The target is a Pseudomonadota protein containing an effector-binding domain, represented by this sequence: MDIKTTDPLTVLSAERRITLGEVATASAELCPAIEQEAQQHGMAISGPWIFVSHGLPQDACTAFRIEFCLPVSASGPYQGDFTLKTLAPMLCAAKQHIGPLRTLFSEGYGPLLQAITDAGHDFSGESREVYRRWHGPDAADNQIEIQFGLQR

The starting binder is a nanobody, numbered sequentially rather than by an antibody scheme: QVQLVESGGGSVQAGGSLRLSCAASGVTSSILQIGWFRQAPGKQREFVAAISIYFGIIYYADSVKGRFTITRDNAKNTMYLQMDSLKPEDTAVYYCNADSFDPSYILNQYWGQGTQVTVSS

The predicted pose of the binder on its target:
Amino acid sequence: MDIKTTDPLTVLSAERRITLGEVATASAELCPAIEQEAQQHGMAISGPWIFVSHGLPQDACTAFRIEFCLPVSASGPYQGDFTLKTLAPMLCAAKQHIGPLRTLFSEGYGPLLQAITDAGHDFSGESREVYRRWHGPDAADNQIEIQFGLQR
Amino acid sequence: QVQLVESGGGSVQAGGSLRLSCAASGVTSSILQIGWFRQAPGKQREFVAAISIYFGIIYYADSVKGRFTITRDNAKNTMYLQMDSLKPEDTAVYYCNADSFDPSYILNQYWGQGTQVTVSS
């Protein structure tokens, strides 16, 4: 578990209110569309995908806010189908998950959430997944950084 | 809490088929991923197959791809593992496993009691 404050980032983003069970379908539609929009507007992709959750639910049926954020280098106003904004700094507890997606909860989320609770921190309600390395769902060398926002 | 109960194990000759069931009860809406592990005598427990609800993805171990099919019946809260073209190497106790969150944001792993599968030459 690593306690840190994230850097601010310029992102091209889309927001949805969906359930956990709908995230895969939404990202499969939105992520290619956001990348295409960035390319069409001359925005250089400057970092990995960041999925930002607000009020991450404890079940697959509760709707929550999620943002699909693509870090970009942008120099000028944007008019289009998505939102160009600054993703704010977040005080967080973070853990790197090295492995396939199937172990993300048991080896990533589980140990991180237990460590936060054991340390006596309070959650802010924001959490993020940063896809630092991605070679498909089964790849043993995927690197996904899990970040849970903390209250001061 | 989540409870998992396996059924459908048994003995079959090589090349045969079996279908395992895992019935889930309790707070089943909290399940993020559900699947199967197996353990042969004298070996480590190994992953077989899983359904991720969060990612909408089905995973298979390389040793079972093309032979095993995992499915889920949401109305019955039951997961199935269809095992075709069975080999003696598939002989093991098969365990149903689920990952879920509780209201305190603790990730819990649940295991069934196991069901024996025996494949004879």

The site centers on target helices bearing Leu20, Leu104, Phe105 and Leu113, bordered by loops carrying Gln58, Ala60, Leu101 and Arg102. Each binder loop meets target Phe105, through Leu32 in CDR1, Tyr54 in CDR2 and Leu107 in CDR3. All structures and binding effects here are computed from modelled interfaces, not measured.

With phenylalanine 55 to isoleucine and aspartate 99 to threonine applied, predicted binding is greatly reduced. In the starting binder, Phe55 in CDR2 rests against target Leu101 and Leu104, while Asp99 in CDR3 grazes target Phe105 and Ser106. The variant cannot be placed reliably on the target. Isoleucine may cover the leucines less well than a broad ring does, but either swap could be responsible. The starting design remains the current lead.

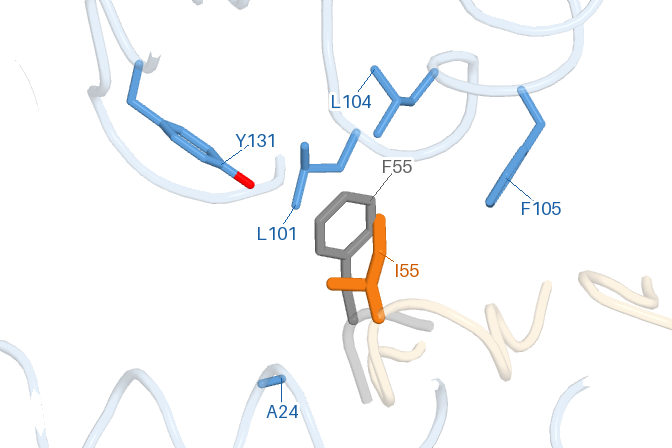
Phenylalanine 55 to isoleucine beside target Leu101, Leu104 and Phe105, with the old side chain gray, the new one orange and target residues blue. In every panel, a dashed line is a polar contact in that particular model; the description keeps to bonds found in a majority of the models.

With isoleucine 31 to leucine and aspartate 102 to glutamate in place, the target is expected to be engaged about as well as by the current lead. In CDR1, residue 31 gives up a faint contact with target Ala60. In CDR3, Glu102 makes a backbone hydrogen bond with target Gln58, which aspartate only brushes. That gain may be offset elsewhere, since binder Ser29 loses its backbone bond to target Ala60 and binder Ile106 leaves target Thr117. Neither swap is kept.

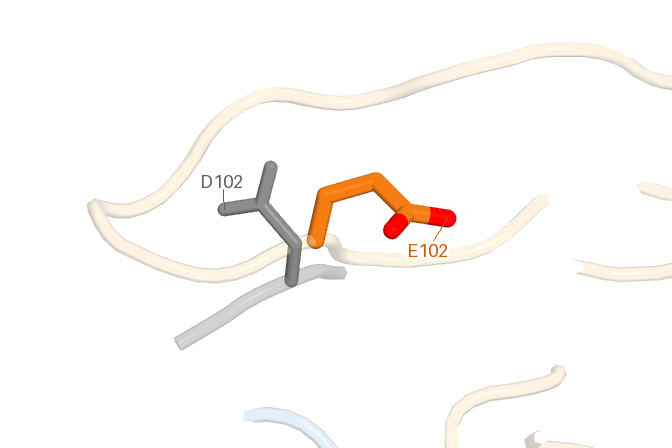
Aspartate 102 to glutamate, with no target residue near enough to draw.

The model output for tyrosine 54 to phenylalanine is impaired binding. The ring still lies against target Leu20 and Phe105, but its contact and hydrogen bond with target Glu129 disappear. An aromatic ring reaching this far toward a carboxylate seems better accommodated when it carries a hydroxyl. The current lead keeps its tyrosine.

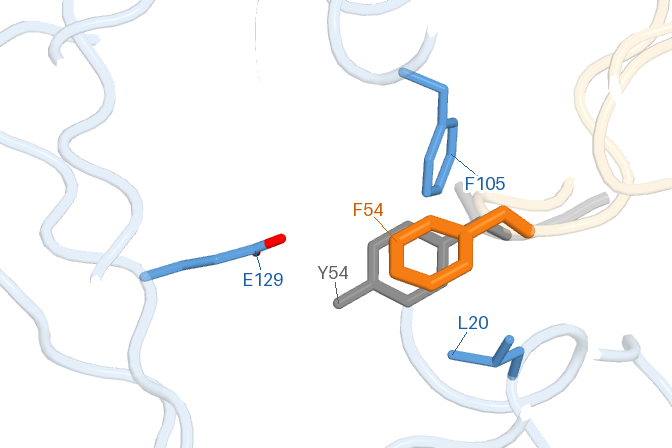
Tyrosine 54 to phenylalanine among target Leu20, Phe105 and Glu129.

When leucine 32 to tyrosine and isoleucine 53 to alanine are tried, binding drops sharply, per the model. Binder Leu32 ordinarily meets target Phe105, and Ile53 in CDR2 covers target Ala60. No dependable arrangement emerges for the variant, which is set aside. Crowding by the larger tyrosine and lost nonpolar surface at the alanine are both plausible causes.

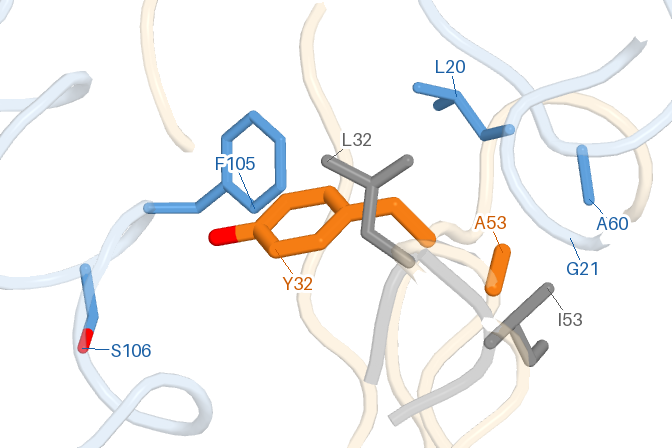
Isoleucine 53 to alanine and leucine 32 to tyrosine, near target Leu20, Ala60 and Phe105.

With tyrosine 105 to tryptophan applied, predicted binding is roughly maintained. This CDR3 tyrosine hydrogen-bonds to the backbone of target Leu56 and leans on target Gln58 and Phe123. Tryptophan trades the bond and the Phe123 contact for packing across target Leu56, Pro57, Gln58 and Leu113. Elsewhere, binder Tyr59 reaches target Pro137 and binder Asp102 gains a backbone bond with target Gln58, while binder Ile106 leaves target Thr117. The changes appear to cancel, and the swap is not retained.

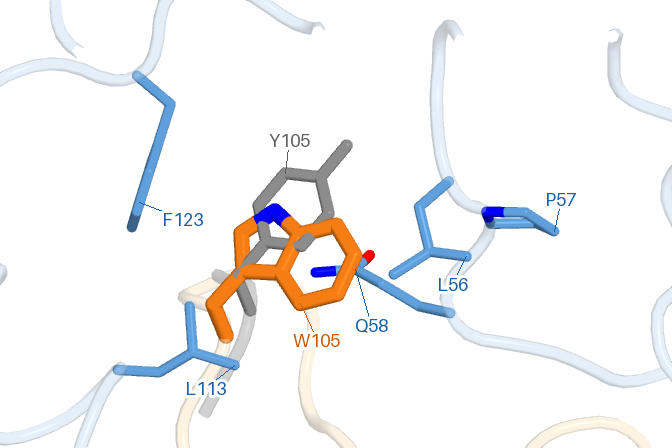
Tyrosine 105 to tryptophan with target Leu56, Pro57, Gln58, Leu113 and Phe123.

With serine 30 to histidine and phenylalanine 55 to isoleucine in place, modelled engagement is far worse than with the current lead. Ser30 in CDR1 only skims target Gln58 and Asp59, whereas binder Phe55 covers target Leu101 and Leu104. The variant has no trustworthy placement and is discarded. Two severe losses now share Ile55, which casts suspicion on removing the ring, although neither isolates that swap.

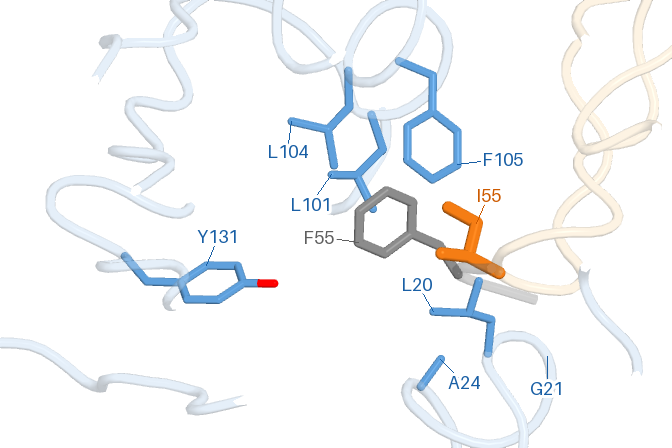
Phenylalanine 55 to isoleucine near target Ala24, Leu101, Leu104 and Tyr131.

For isoleucine 57 to threonine with isoleucine 106 to leucine, the model reports essentially unaltered binding. Threonine, branched like isoleucine, preserves the CDR2 contact with target Pro137. In CDR3, Leu106 meets target Gln114 instead of Thr117, about one helical turn away. Both positions seem to tolerate modest changes, and the current lead stands.

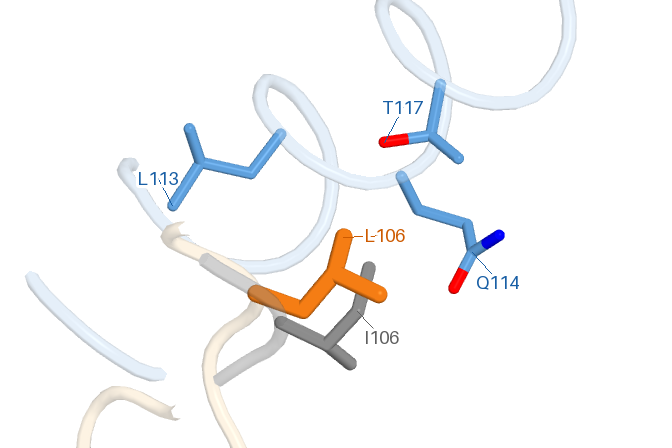
Isoleucine 106 to leucine beside target Leu113, Gln114 and Thr117.

When tyrosine 54 to valine and tyrosine 105 to phenylalanine are tried, computed binding rises. Binder Val54 keeps contact with target Phe105 but gives up target Leu20 and Glu129, and neighboring binder Phe55 now reaches target Phe105 too. The binder's own new Phe105 forfeits the tyrosine's hydrogen bond and settles among target Leu56, Gln58, Leu113, Phe123 and Phe148. This largely nonpolar pocket plausibly suits a ring without a hydroxyl, though the two swaps cannot be credited separately. Both enter the current lead.

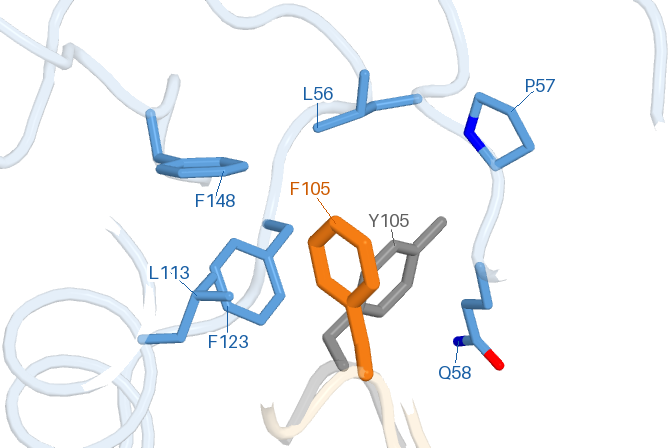
Tyrosine 105 to phenylalanine among target Leu56, Gln58, Leu113, Phe123 and Phe148.

With leucine 32 to phenylalanine and isoleucine 57 to valine applied, binding is expected to be greatly reduced. The original residues touch target Phe105 and Pro137, respectively, but the variant's contacts are too uncertain to read. Position 57 has already tolerated threonine, whereas both aromatic replacements at 32 accompany severe losses. Limited room around binder Leu32 is therefore the likelier explanation. Both swaps are dropped.

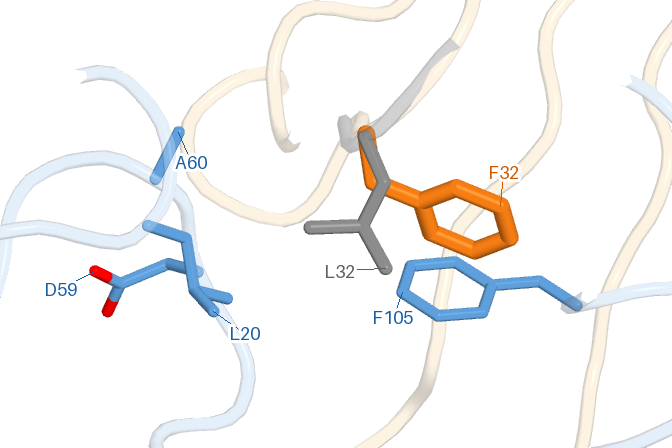
Leucine 32 to phenylalanine with target Leu20, Asp59, Ala60 and Phe105.

With proline 103 to phenylalanine in place, the target is predicted to be engaged less well than by the current lead. Binder Pro103 makes a backbone hydrogen bond with target Gln58, which phenylalanine hardly reaches. Proline restricts the backbone and may help shape CDR3, while the larger ring finds little to rest on. Proline stays.

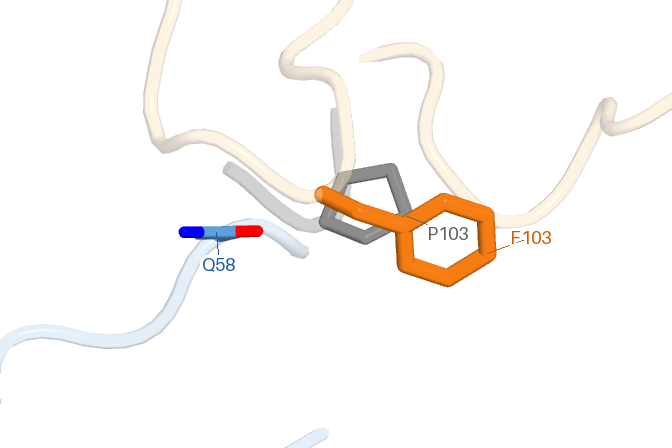
Proline 103 to phenylalanine beside target Gln58.

The model output for phenylalanine 101 to leucine with isoleucine 106 to valine is impaired binding. Binder residue 101 keeps target Gln58 but loses Leu113, and binder residue 106 exchanges its seat on target Thr117 for a glancing contact with Gln114. Binder Phe105 also withdraws from target Leu56 and Phe148. A new backbone bond between binder Val54 and target Gly21, and contact between binder Leu107 and target Ser106, apparently do not compensate. Shrinking two CDR3 side chains together may loosen the loop's fit, and neither swap is kept.

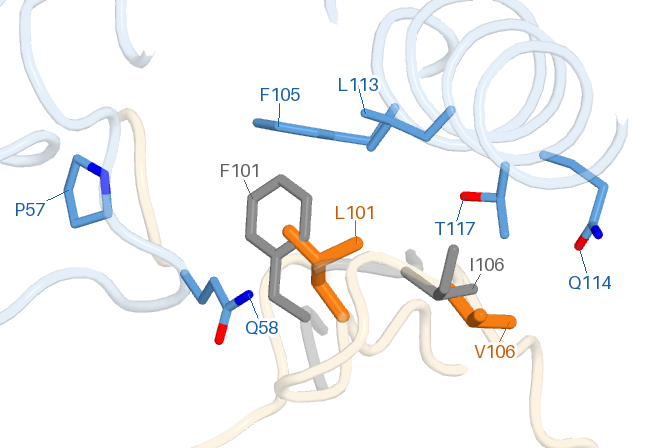
Phenylalanine 101 to leucine and isoleucine 106 to valine, near target Gln58, Leu113, Gln114 and Thr117.

When tyrosine 59 to phenylalanine and phenylalanine 101 to isoleucine are tried, binding holds about steady, per the model. Phe59 in CDR2 retains target Leu101 and Arg102 and adds Pro137. Binder Ile101 keeps target Gln58 but misses Leu113, and binder Phe105 again loses target Leu56 and Phe148. These losses alone thus need not weaken predicted binding; the added CDR2 contact or the retained Ile106 may make the difference. The current lead is unchanged.

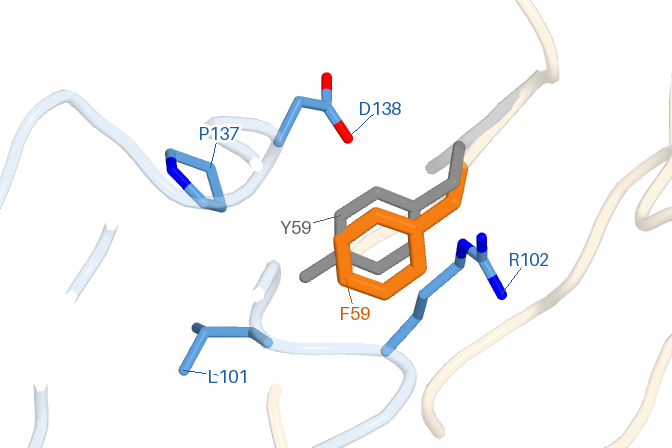
Tyrosine 59 to phenylalanine with target Leu101, Arg102, Pro137 and Asp138.

With serine 29 to alanine and glycine 56 to asparagine applied, predicted binding is enhanced. In CDR1, the serine's backbone bond with target Ala60 gives way to light contact with target Asp59 and Ala60. In CDR2, glycine grazes target Ala24, while asparagine has no consistent partner. Binder Ile106 gains target Gln114, but binder Pro103 loses its bond with target Gln58, and binder Phe105 loses target Leu56. These contacts do not explain the improvement. Both swaps join the current lead.

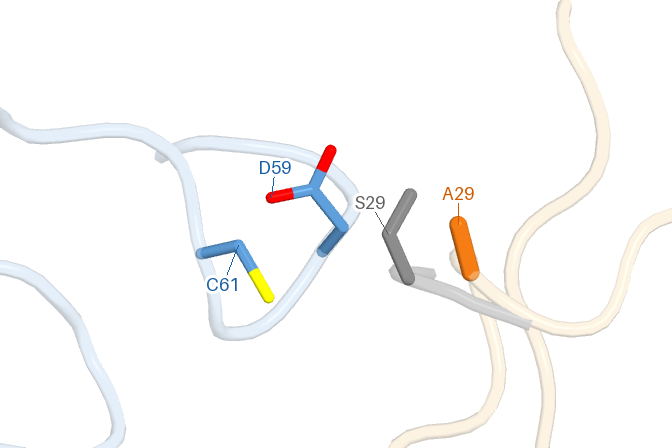
Serine 29 to alanine near target Asp59 and Cys61.

With valine 54 to tyrosine and phenylalanine 105 to leucine in place, modelled engagement is worse than with the current lead. Binder Val54 by now touches target Leu20 and Phe105; tyrosine keeps both and restores the bond to target Glu129. Binder Leu105 retains only target Gln58, abandoning Leu113, Phe123 and Phe148. Backbone bonds return at binder positions 29 and 103, while binder Leu32 loses target Asp59 and binder Ile106 loses target Gln114. The added hydrogen bonds seemingly cannot repay a poorly filled pocket, though neither swap is isolated. The variant is set aside.

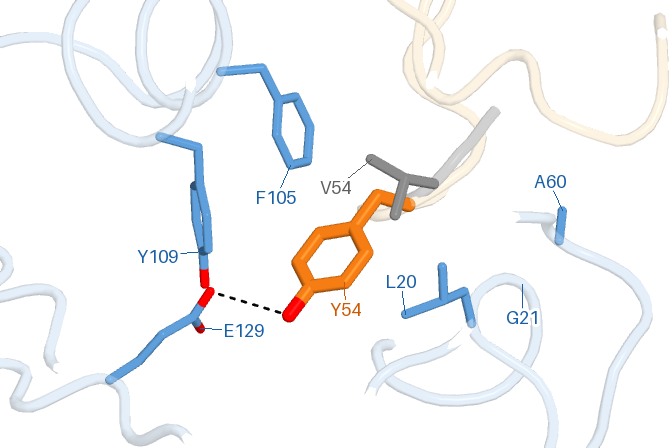
Valine 54 to tyrosine near target Leu20, Phe105, Tyr109 and Glu129.

For serine 100 to alanine, the model reports greatly improved binding. Neither residue at this CDR3 position touches the target consistently. Adjacent binder Asp99 now presses against target Phe105, while packing is lost between binder Gln33, Tyr59 and Leu107 and target Arg102, Leu101 and Gly110, respectively. The gain belongs to this single swap, yet the contacts do not account for its size. Removing the hydroxyl may favor a better-fitting loop shape. The swap is kept.

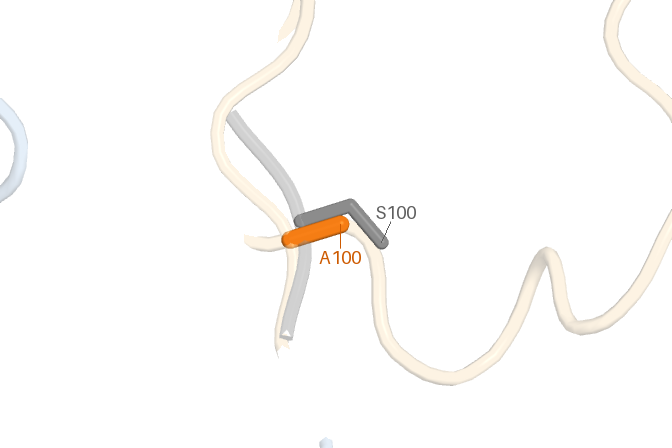
Serine 100 to alanine, with no target residue close enough to show.

The best design overall carries Ala29, Val54, Asn56, Ala100 and Phe105. Its interface is modelled with confidence, and it is predicted to bind far better than the starting nanobody: QVQLVESGGGSVQAGGSLRLSCAASGVTASILQIGWFRQAPGKQREFVAAISIVFNIIYYADSVKGRFTITRDNAKNTMYLQMDSLKPEDTAVYYCNADAFDPSFILNQYWGQGTQVTVSS

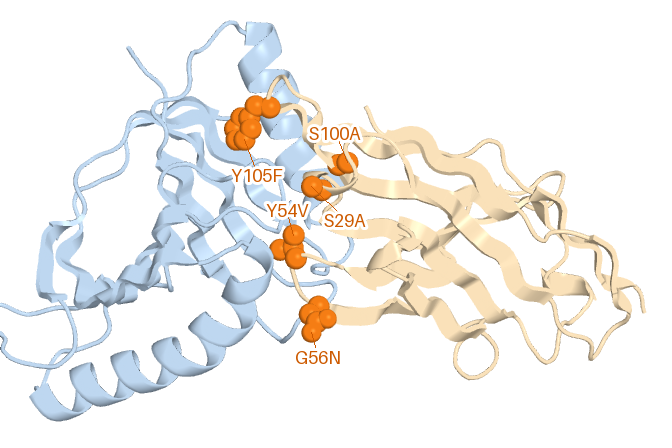
The whole final complex, with the target pale blue, the binder pale orange and side chains that differ from the start as orange spheres.

The predictions favor a binder that surrounds target Phe105 with mostly nonpolar side chains of suitable size: leucine at 32 and 107, compact valine at 54, and phenylalanine at 55, which also covers target Leu101 and Leu104. They favor phenylalanine at binder position 105 for the pocket formed by target Leu113, Phe123 and Phe148, supported by hydrophobic residues at binder positions 101 and 106. Binder Gln33 hydrogen-bonds to the backbone of target Arg102, while the aromatic binder residues Phe47 and Tyr59 lie against that arginine. Away from the main contacts, the preferences are alanine at 100, proline at 103, and Ala29 together with Asn56.

The predictions argue against phenylalanine at binder positions 54 and 103. On the less direct evidence of paired swaps, they also discourage aromatic residues at 32, isoleucine at 55, leucine at 105, and shrinking 101 and 106 together. Overall, close nonpolar fit, and perhaps loop shape, appears to matter more to this target than additional hydrogen bonds.